The starting design is a 65-residue minibinder that rests two helices against a corrinoid adenosyltransferase from Candidatus Venteria ishoeyi. All structures and effects on binding described here come from modeling and have not been tested by experiment.

Target sequence: MKNLIYTRRGDQGETGLAGGIRIGKDKLRIEVLGDIDELNASLGLLLSETVPEPVATQLRHTQSLLFEMGAELSMPTQAARIQTADTQALETAIDHMQAKLTPLTRFILPAGNRSMALCHLCRTICRRCERHLVALGQHTTGENNEQAEINPDSLCFLNRLSDFLFVAARFTGYQQQQGEHYWQSRTN

Starting binder: METEAERLFREARRRLERFVSRQIARIDARGDTPASRRRKARYREYFPYRTKRILLDLLLFFLNN

Modelled complex:
């Protein structure tokens, strides 16, 4: 049987999601799904560089969890997939890395070698995902002004993941003997 | 007097409060179970996490005035 990668006509203005849920003109949900996909791809790019094993281990696990988050958003009537323990694992990884780092007293630039810069790029993409997931929860859709309940564990996970990526950039630099790039304000 | 940054933070915090309150109300409407209580607790925990992020964003925005 031929596998059709594309169709020439799909102009009804509706798209289907797994589980048969009609989403009509719910563009925010589609945008969040795309943001999660982009975040996951950016983690894949970061993983193609040299990063410390504790960072790589958590990033691989995170890629699987981002697939679960996408499935959860595609099938909002099913049981939640992201759990409190997923955020706790990020917190544990952050704590282990931070124990090796000097506390910051100044702002740093999102810079460094390729691995460090990619951590920061992934961090900003992750923050966009969180903003858009919140916006989806704030948006009223459907005839009865019903809103999809947003899994709070997914919100917490994305929030902590951006913290993890910030610390991972610093820890990667520490392990690779790179310095911090402190921001110098133009005013005294 | 309130600075522009303080005003923007207060507005963003109020929007976040409304979001969390509406999500908790939806959970309440489905009944009181151990699972629903855990979900509400997670939303209450998320509020300060997101508030801290909003504050950091605003500080970076206004440091370049």
């Amino acid at each position: 049987m031929k596998n059709l990668i594309y169709t020439r006509r799909g102009d009804q203005g509706e798209t289907g999601l797994a589980g048969g849920i009609r989403i009509g003109k719910d563009k925010l949900r589609i945008e969040v799904l795309g943001d999660i996909d982009e975040l996951n791809a950016s983690l894949g790019l970061l993983l193609s560089e040299t990063v410390p094993e504790p960072v790589a281990t958590q990033l691989r696990h995170t890629q699987s969890l981002l697939f679960e988050m996408g499935a959860e958003l595609s099938m909002p009537t099913q049981a939640a997939r992201i759990q409190t323990a997923d955020t706790q694992a990020l917190e544990t990884a952050i704590d282990h890395m931070q124990a090796k780092l000097t506390p910051l007293t100044r702002f740093i630039l999102p810079a460094g070698n390729r691995s460090m810069a990619l951590c920061h790029l992934c961090r900003t993409i992750c923050r966009r995902c969180e903003r858009h997931l919140v916006a989806l929860g704030q948006h009223t859709t459907g005839e009865n002004n019903e809103q999809a309940e947003i899994n709070p564990d997914s919100l917490c996970f994305l929030n902590r993941l951006s913290d993890f990526l910030f610390v991972a950039a610093r820890f990667t630099g520490y392990q690779q003997q790179q310095g911090e790039h402190y921001w110098q304000s133009r005013t005294n | 007097m309130e600075t522009e940054a303080e005003r923007l933070f207060r507005e963003a915090r109020r929007r976040l409060e409304r979001f969390v309150s509406r999500q908790i109300a939806r959970i309440d409407a489905r009944g009181d179970t151990p699972a629903s209580r855990r979900r509400k607790a997670r939303y209450r925990e998320y509020f300060p996490y997101r508030t801290k992020r909003i504050l950091l964003d605003l500080l970076l925005f206004f440091l370049n005035n």

The binder's first helix sets Phe19 against target Val134, Gly137, Gln138 and Leu155, then follows the target loop from Gln147 to Ile150. Its second helix lays Tyr43 and Tyr46 beside the same nonpolar patch. Around them, binder Arg30 and Arg39 form salt bridges with target Glu149, Arg42 with Asp153, Arg50 with Glu130, Arg53 with Asp163, and Asp57 with Arg127.

The first mutant, Asn64Ser, is predicted to bind more potently than the starting design. Position 64 lies at the end of the binder's second helix, where neither asparagine nor the smaller serine touches the target consistently, so the contacts do not explain the gain. This mutant becomes the running best.

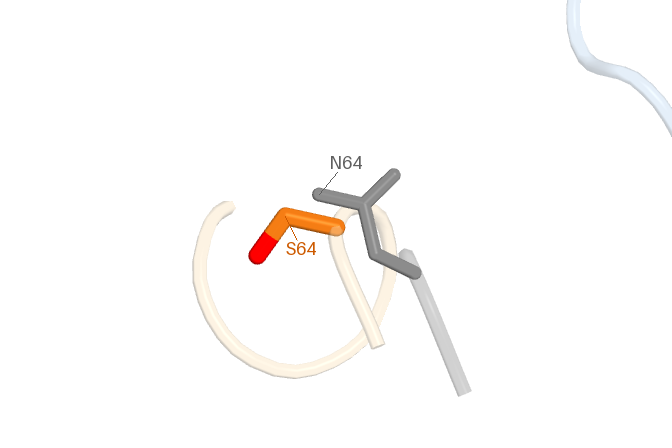
Asn64Ser, with no target residue near enough to draw; close-ups show the old side chain in gray, the new one in orange and target residues in blue. Here and below, any dashes link polar atoms that lie close in one sampled model; some don't hold up in repeat predictions, and the text doesn't count them.

Checked computationally, Tyr43Leu looks like a downgrade from the running best. In the second helix, Tyr43 hydrogen-bonds to the backbone of target Ile150 and leans against Pro152 and Leu155. Leucine is nonpolar but shorter and has no hydroxyl, so it probably cannot do both jobs. The mutant cannot be placed reliably on the target, and tyrosine stays.

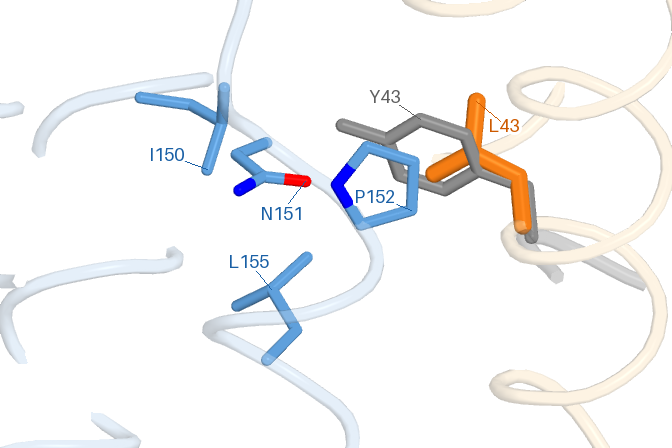
Tyr43Leu beside target Ile150, Asn151, Pro152 and Leu155.

Carrying Arg30His+Asp57Phe, the binder is expected to attach far less firmly. Arg30 in the first helix pairs with target Glu149, and Asp57 in the second with target Arg127. Histidine is shorter than arginine and mostly neutral, while phenylalanine has no charge, so both salt bridges are probably forfeited. No dependable binding mode emerges, and this mutant cannot show which swap costs more. Both are dropped.

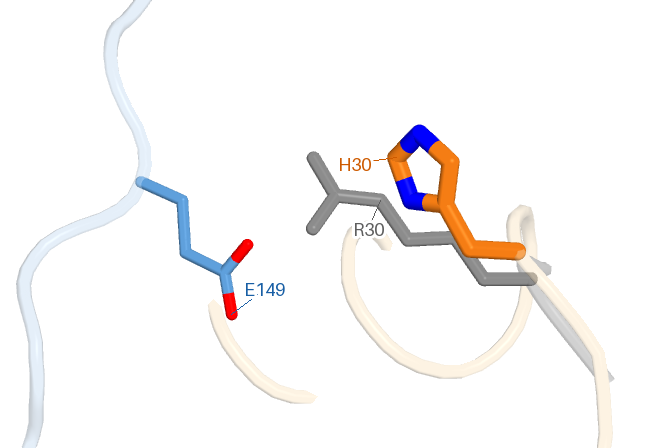
Arg30His beside target Glu149.

Asp57Gln may leave the binder far less potent than the running best, according to the model. Glutamine can form hydrogen bonds but offers target Arg127 no opposite charge, and the binder's placement again becomes uncertain. Since a change here alone is so costly, the negative charge at position 57 appears to matter more than polarity as such. Aspartate is retained.

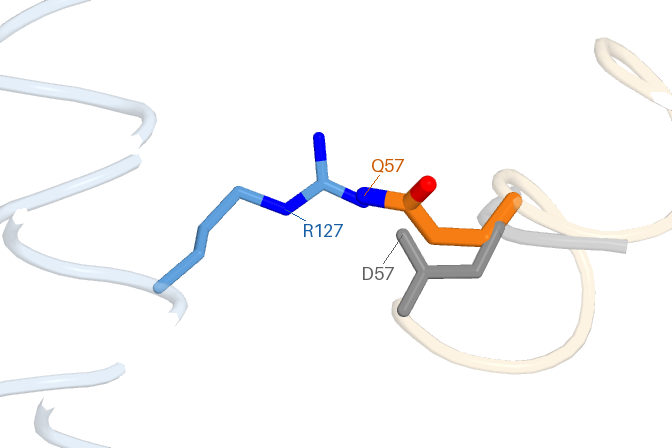
Asp57Gln, overlaid on the earlier design's pose, beside target Arg127.

Arg26Met looks like an upgrade in the modeled complex. Arg26, in the first helix, hydrogen-bonds to the backbone of target Gln147 in the starting design but has no lasting contact in the running best. Methionine settles against Gln147 and Glu149. Its flexible, uncharged side chain may suit the carbon-rich stems of these polar residues better than an arginine without a steady partner. The swap joins Asn64Ser in the running best.

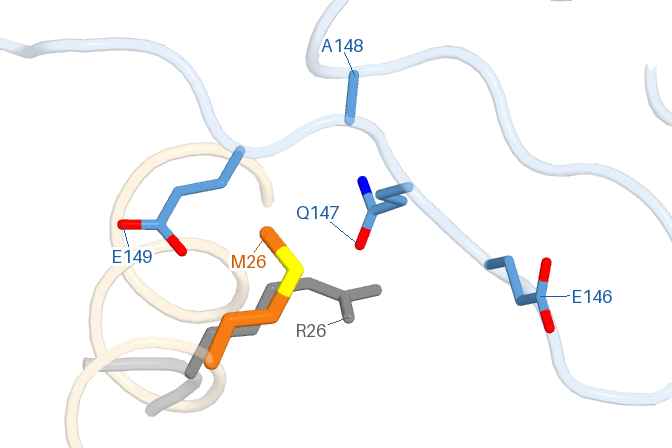
Arg26Met along the target loop from Glu146 to Glu149.

With Gln23Asn+Arg39Ala, the binder is predicted to hold the target much less firmly. In the running best, Gln23 reaches from the first helix to hydrogen-bond with the backbone of target Ala148 and Ile150. Arg39, in the second, pairs with Glu149 and touches Pro152. Asparagine keeps the amide but shortens its reach, and alanine removes both charge and bulk. Either could loosen the grip on this loop. The mutant finds no reliable position and is set aside.

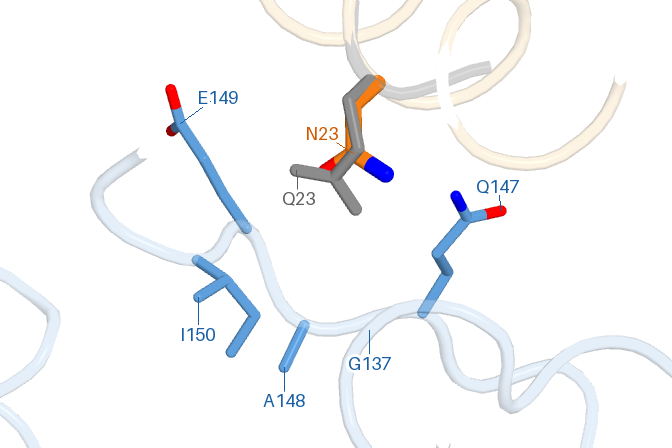
Gln23Asn near target Gly137, Ala148, Glu149 and Ile150.

Arg22Phe+Arg50Lys is likewise predicted to make the binder far less potent. Arg22, in the first helix, lies against target Gln147, whereas phenylalanine only grazes Gly137 and Thr140. In the second helix, Lys50 preserves the arginine's salt bridge to target Glu130.

Elsewhere, binder Gln23 gains contact with Gly137 and Ile150, but Tyr46 leaves Val134, Tyr49 leaves Cys156, and Arg53 loses its bond to the Asn159 backbone. The interface seems to shift beyond the changed positions, with neither swap separately accountable. Both arginines stay.

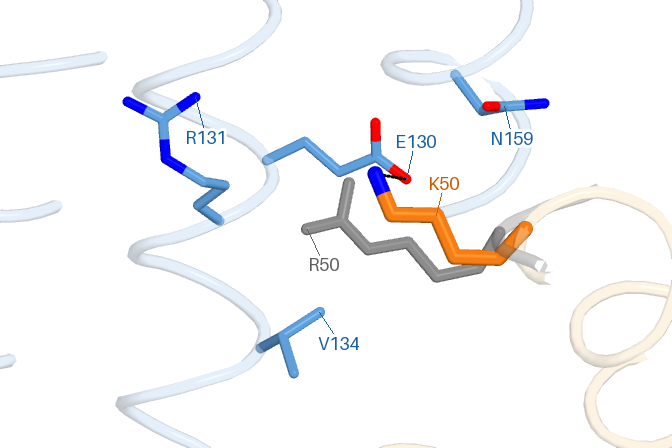
Arg50Lys among target Glu130, Arg131, Val134 and Asn159.

The computed verdict on Tyr43Ile+Tyr46Phe is a large downgrade. Tyr46, a helical turn beyond Tyr43, hydrogen-bonds to target Glu130 while its ring meets Val134, Leu155 and Cys156. Phenylalanine keeps that ring without the hydroxyl, and isoleucine at 43 has neither. The model gives no trustworthy arrangement of the complex. Losing the tyrosines' hydrogen bonds is a plausible cause, though the share due to position 46 is unknown. Neither swap is kept.

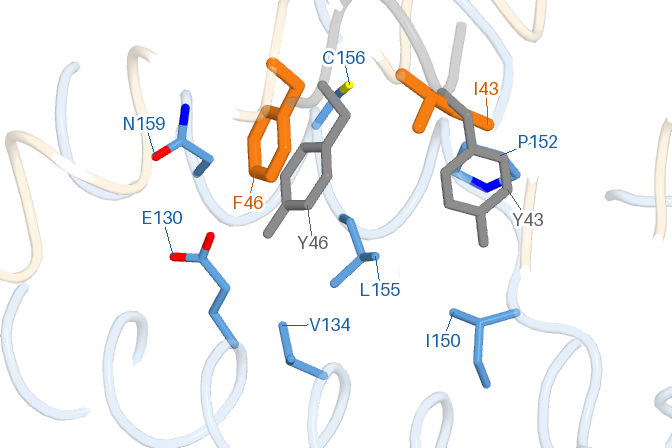
Tyr43Ile+Tyr46Phe near target Glu130, Val134, Ile150, Pro152, Leu155 and Cys156.

Carrying Phe19Tyr, the binder is expected to attach much less firmly. The new ring still meets target Gly137 and Gln138 but loses Val134 and Leu155, the nonpolar part of phenylalanine's seat. The added hydroxyl probably fits poorly there and displaces the ring.

The disturbance also spreads. Binder Gln23 loses its bonds to the Ala148 and Ile150 backbone, Tyr43 parts from Leu155, and Glu45 approaches the like-charged target Glu91. Tyr46 gains contact with Asn159, evidently too little to compensate, and Phe19 remains.

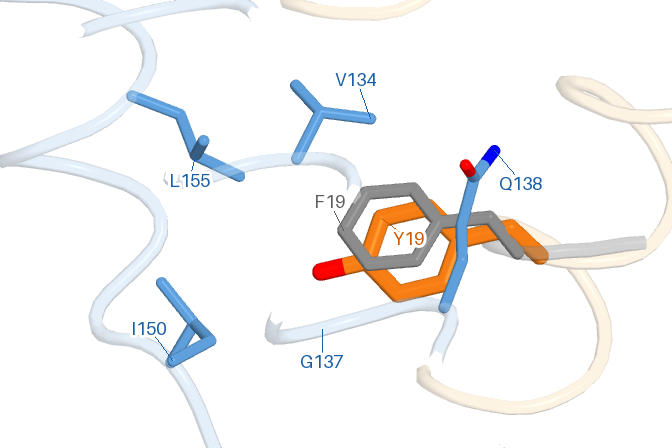
Phe19Tyr beside target Val134, Gly137, Gln138, Ile150 and Leu155.

Arg22Leu may render the binder far less potent, by the model's estimate. Leucine touches target Gln147 just as arginine does, so the contacts leave the loss unexplained. Both nonpolar replacements at 22 occur in poorly rated mutants, which hints that this position prefers a long, charged or polar side chain. The running best is unchanged.

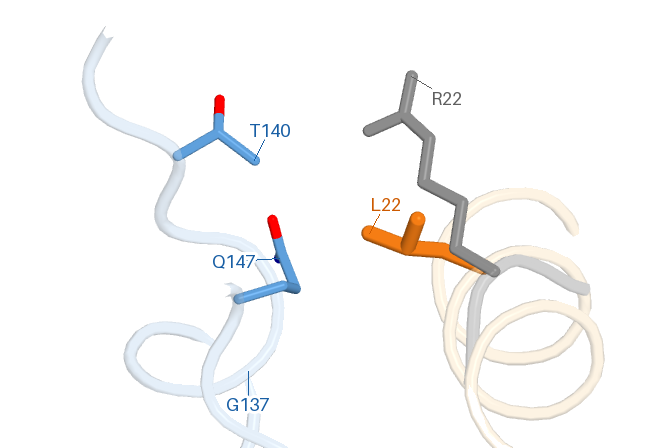
Arg22Leu near target Gly137, Thr140 and Gln147.

Modeled next, Phe19Gln looks like a severe downgrade. It puts a flexible polar amide in place of the ring that covers target Val134 and Leu155, and the binder no longer docks in a dependable way. Together with the tyrosine mutant, this suggests that the site favors a large, wholly nonpolar side chain. Phenylalanine is kept.

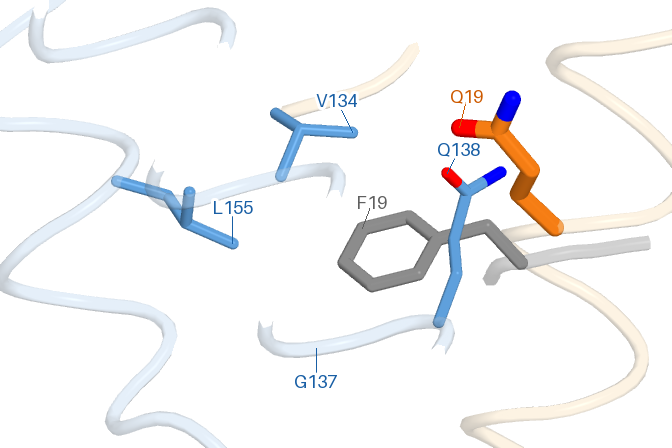
Phe19Gln beside target Val134, Gly137, Gln138 and Leu155.

With Tyr49Ala+Arg53Lys, the binder is predicted to attach more firmly. Both positions lie in the second helix. Alanine gives up the tyrosine's contact with target Cys156, but the backbone at 49 now hydrogen-bonds to Asn159. Lys53 keeps the arginine's salt bridge to Asp163 and its hydrogen bonds to Ser162 and the Asn159 backbone. It adds a bond to the Asn159 side chain, and its own backbone bonds to Arg127.

The like-charge neighbor of position 53 changes from target Arg127 to Arg160, and binder Tyr46 gains contact with Asn159. The smaller side chains may let the helix nestle closer around Asn159, although neither swap can be credited alone. Both enter the running best.

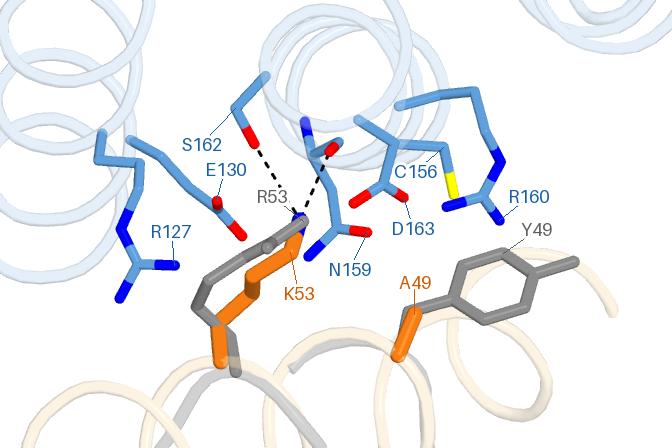
Tyr49Ala+Arg53Lys among target Arg127, Cys156, Asn159, Arg160, Ser162 and Asp163.

Leu59Val is predicted to leave the binder about as potent as the running best. Late in the second helix, both side chains touch target Phe107, so the smaller valine seems sufficient for this nonpolar contact. Binder Arg42 also comes to rest against its salt-bridge partner Asp153, without evident benefit. Leucine stays.

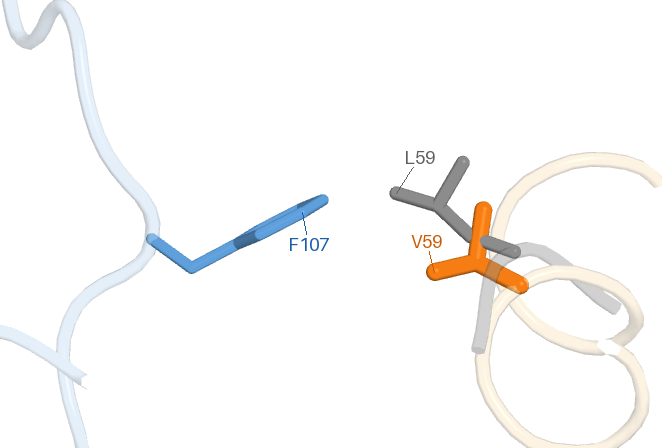
Leu59Val beside target Phe107.

Checked in the model, Thr33Ser looks like an even trade. Position 33 sits in the loop joining the binder's helices, and neither residue makes lasting contact with the target. Removing a methyl group there while keeping the hydroxyl would be expected to matter little. The swap is not carried forward.

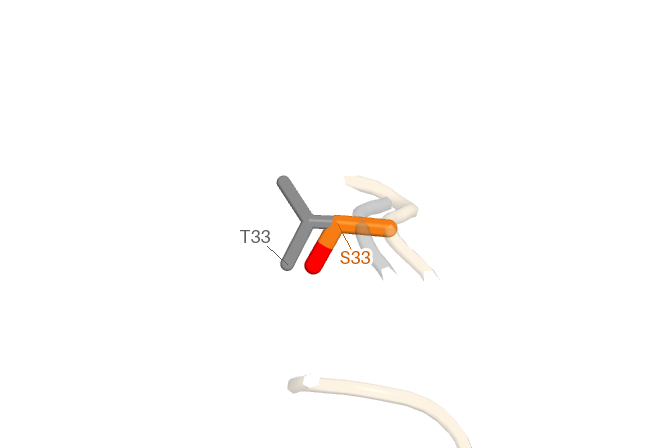
Thr33Ser, with no target residue close enough to be shown.

Carrying Leu63Ile, the binder should attach with about equal firmness, according to the prediction. Near the end of the second helix, both isomers lie against target Phe107 and Trp183. These aromatic residues appear to accept either branching pattern, and the running best keeps leucine.

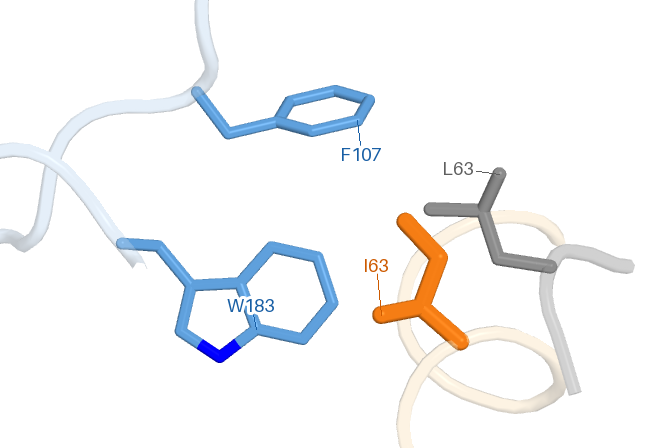
Leu63Ile beside target Phe107 and Trp183.

The best design overall is therefore Arg26Met+Tyr49Ala+Arg53Lys+Asn64Ser. It is predicted to bind far better than the starting design, with a confidently modeled interface.

Final binder: METEAERLFREARRRLERFVSRQIAMIDARGDTPASRRRKARYREYFPARTKKILLDLLLFFLSN

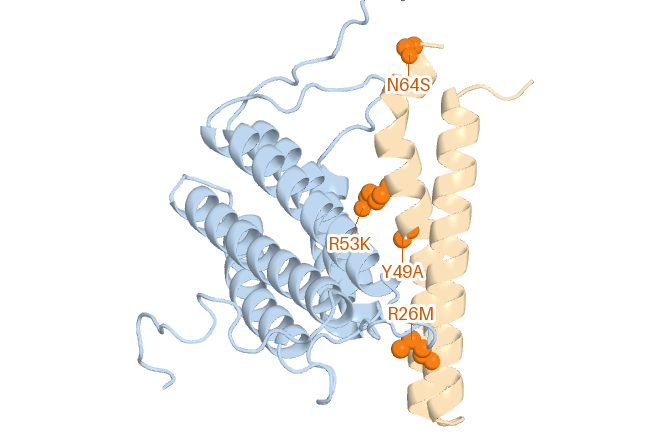
The final complex, with the target in pale blue, the binder in pale orange and the side chains that differ from the start as orange spheres.

For this target, the predictions favor a nonpolar center secured by well-placed polar groups. Binder position 19 wants phenylalanine over target Val134 and Leu155, and position 43 wants tyrosine, which combines ring contact with a bond to the Ile150 backbone. Position 57 wants a negative charge facing Arg127. Binder Gln23, Arg30, Arg39, Tyr46 and Arg50 are prudent to retain, though each was changed only alongside another residue, as is the untested Arg42.

The modeled gains favor methionine at 26 against the target's Glu149 loop, alanine at 49 together with lysine at 53 around target Asn159 and Asp163, and, for no evident reason, serine at 64. Positions 59 and 63 accept the similar aliphatic side chains tried. The swaps to avoid, on these predictions, are those that add polarity at 19, put an aliphatic residue at 43, neutralize 57 or replace Arg22 with a nonpolar residue.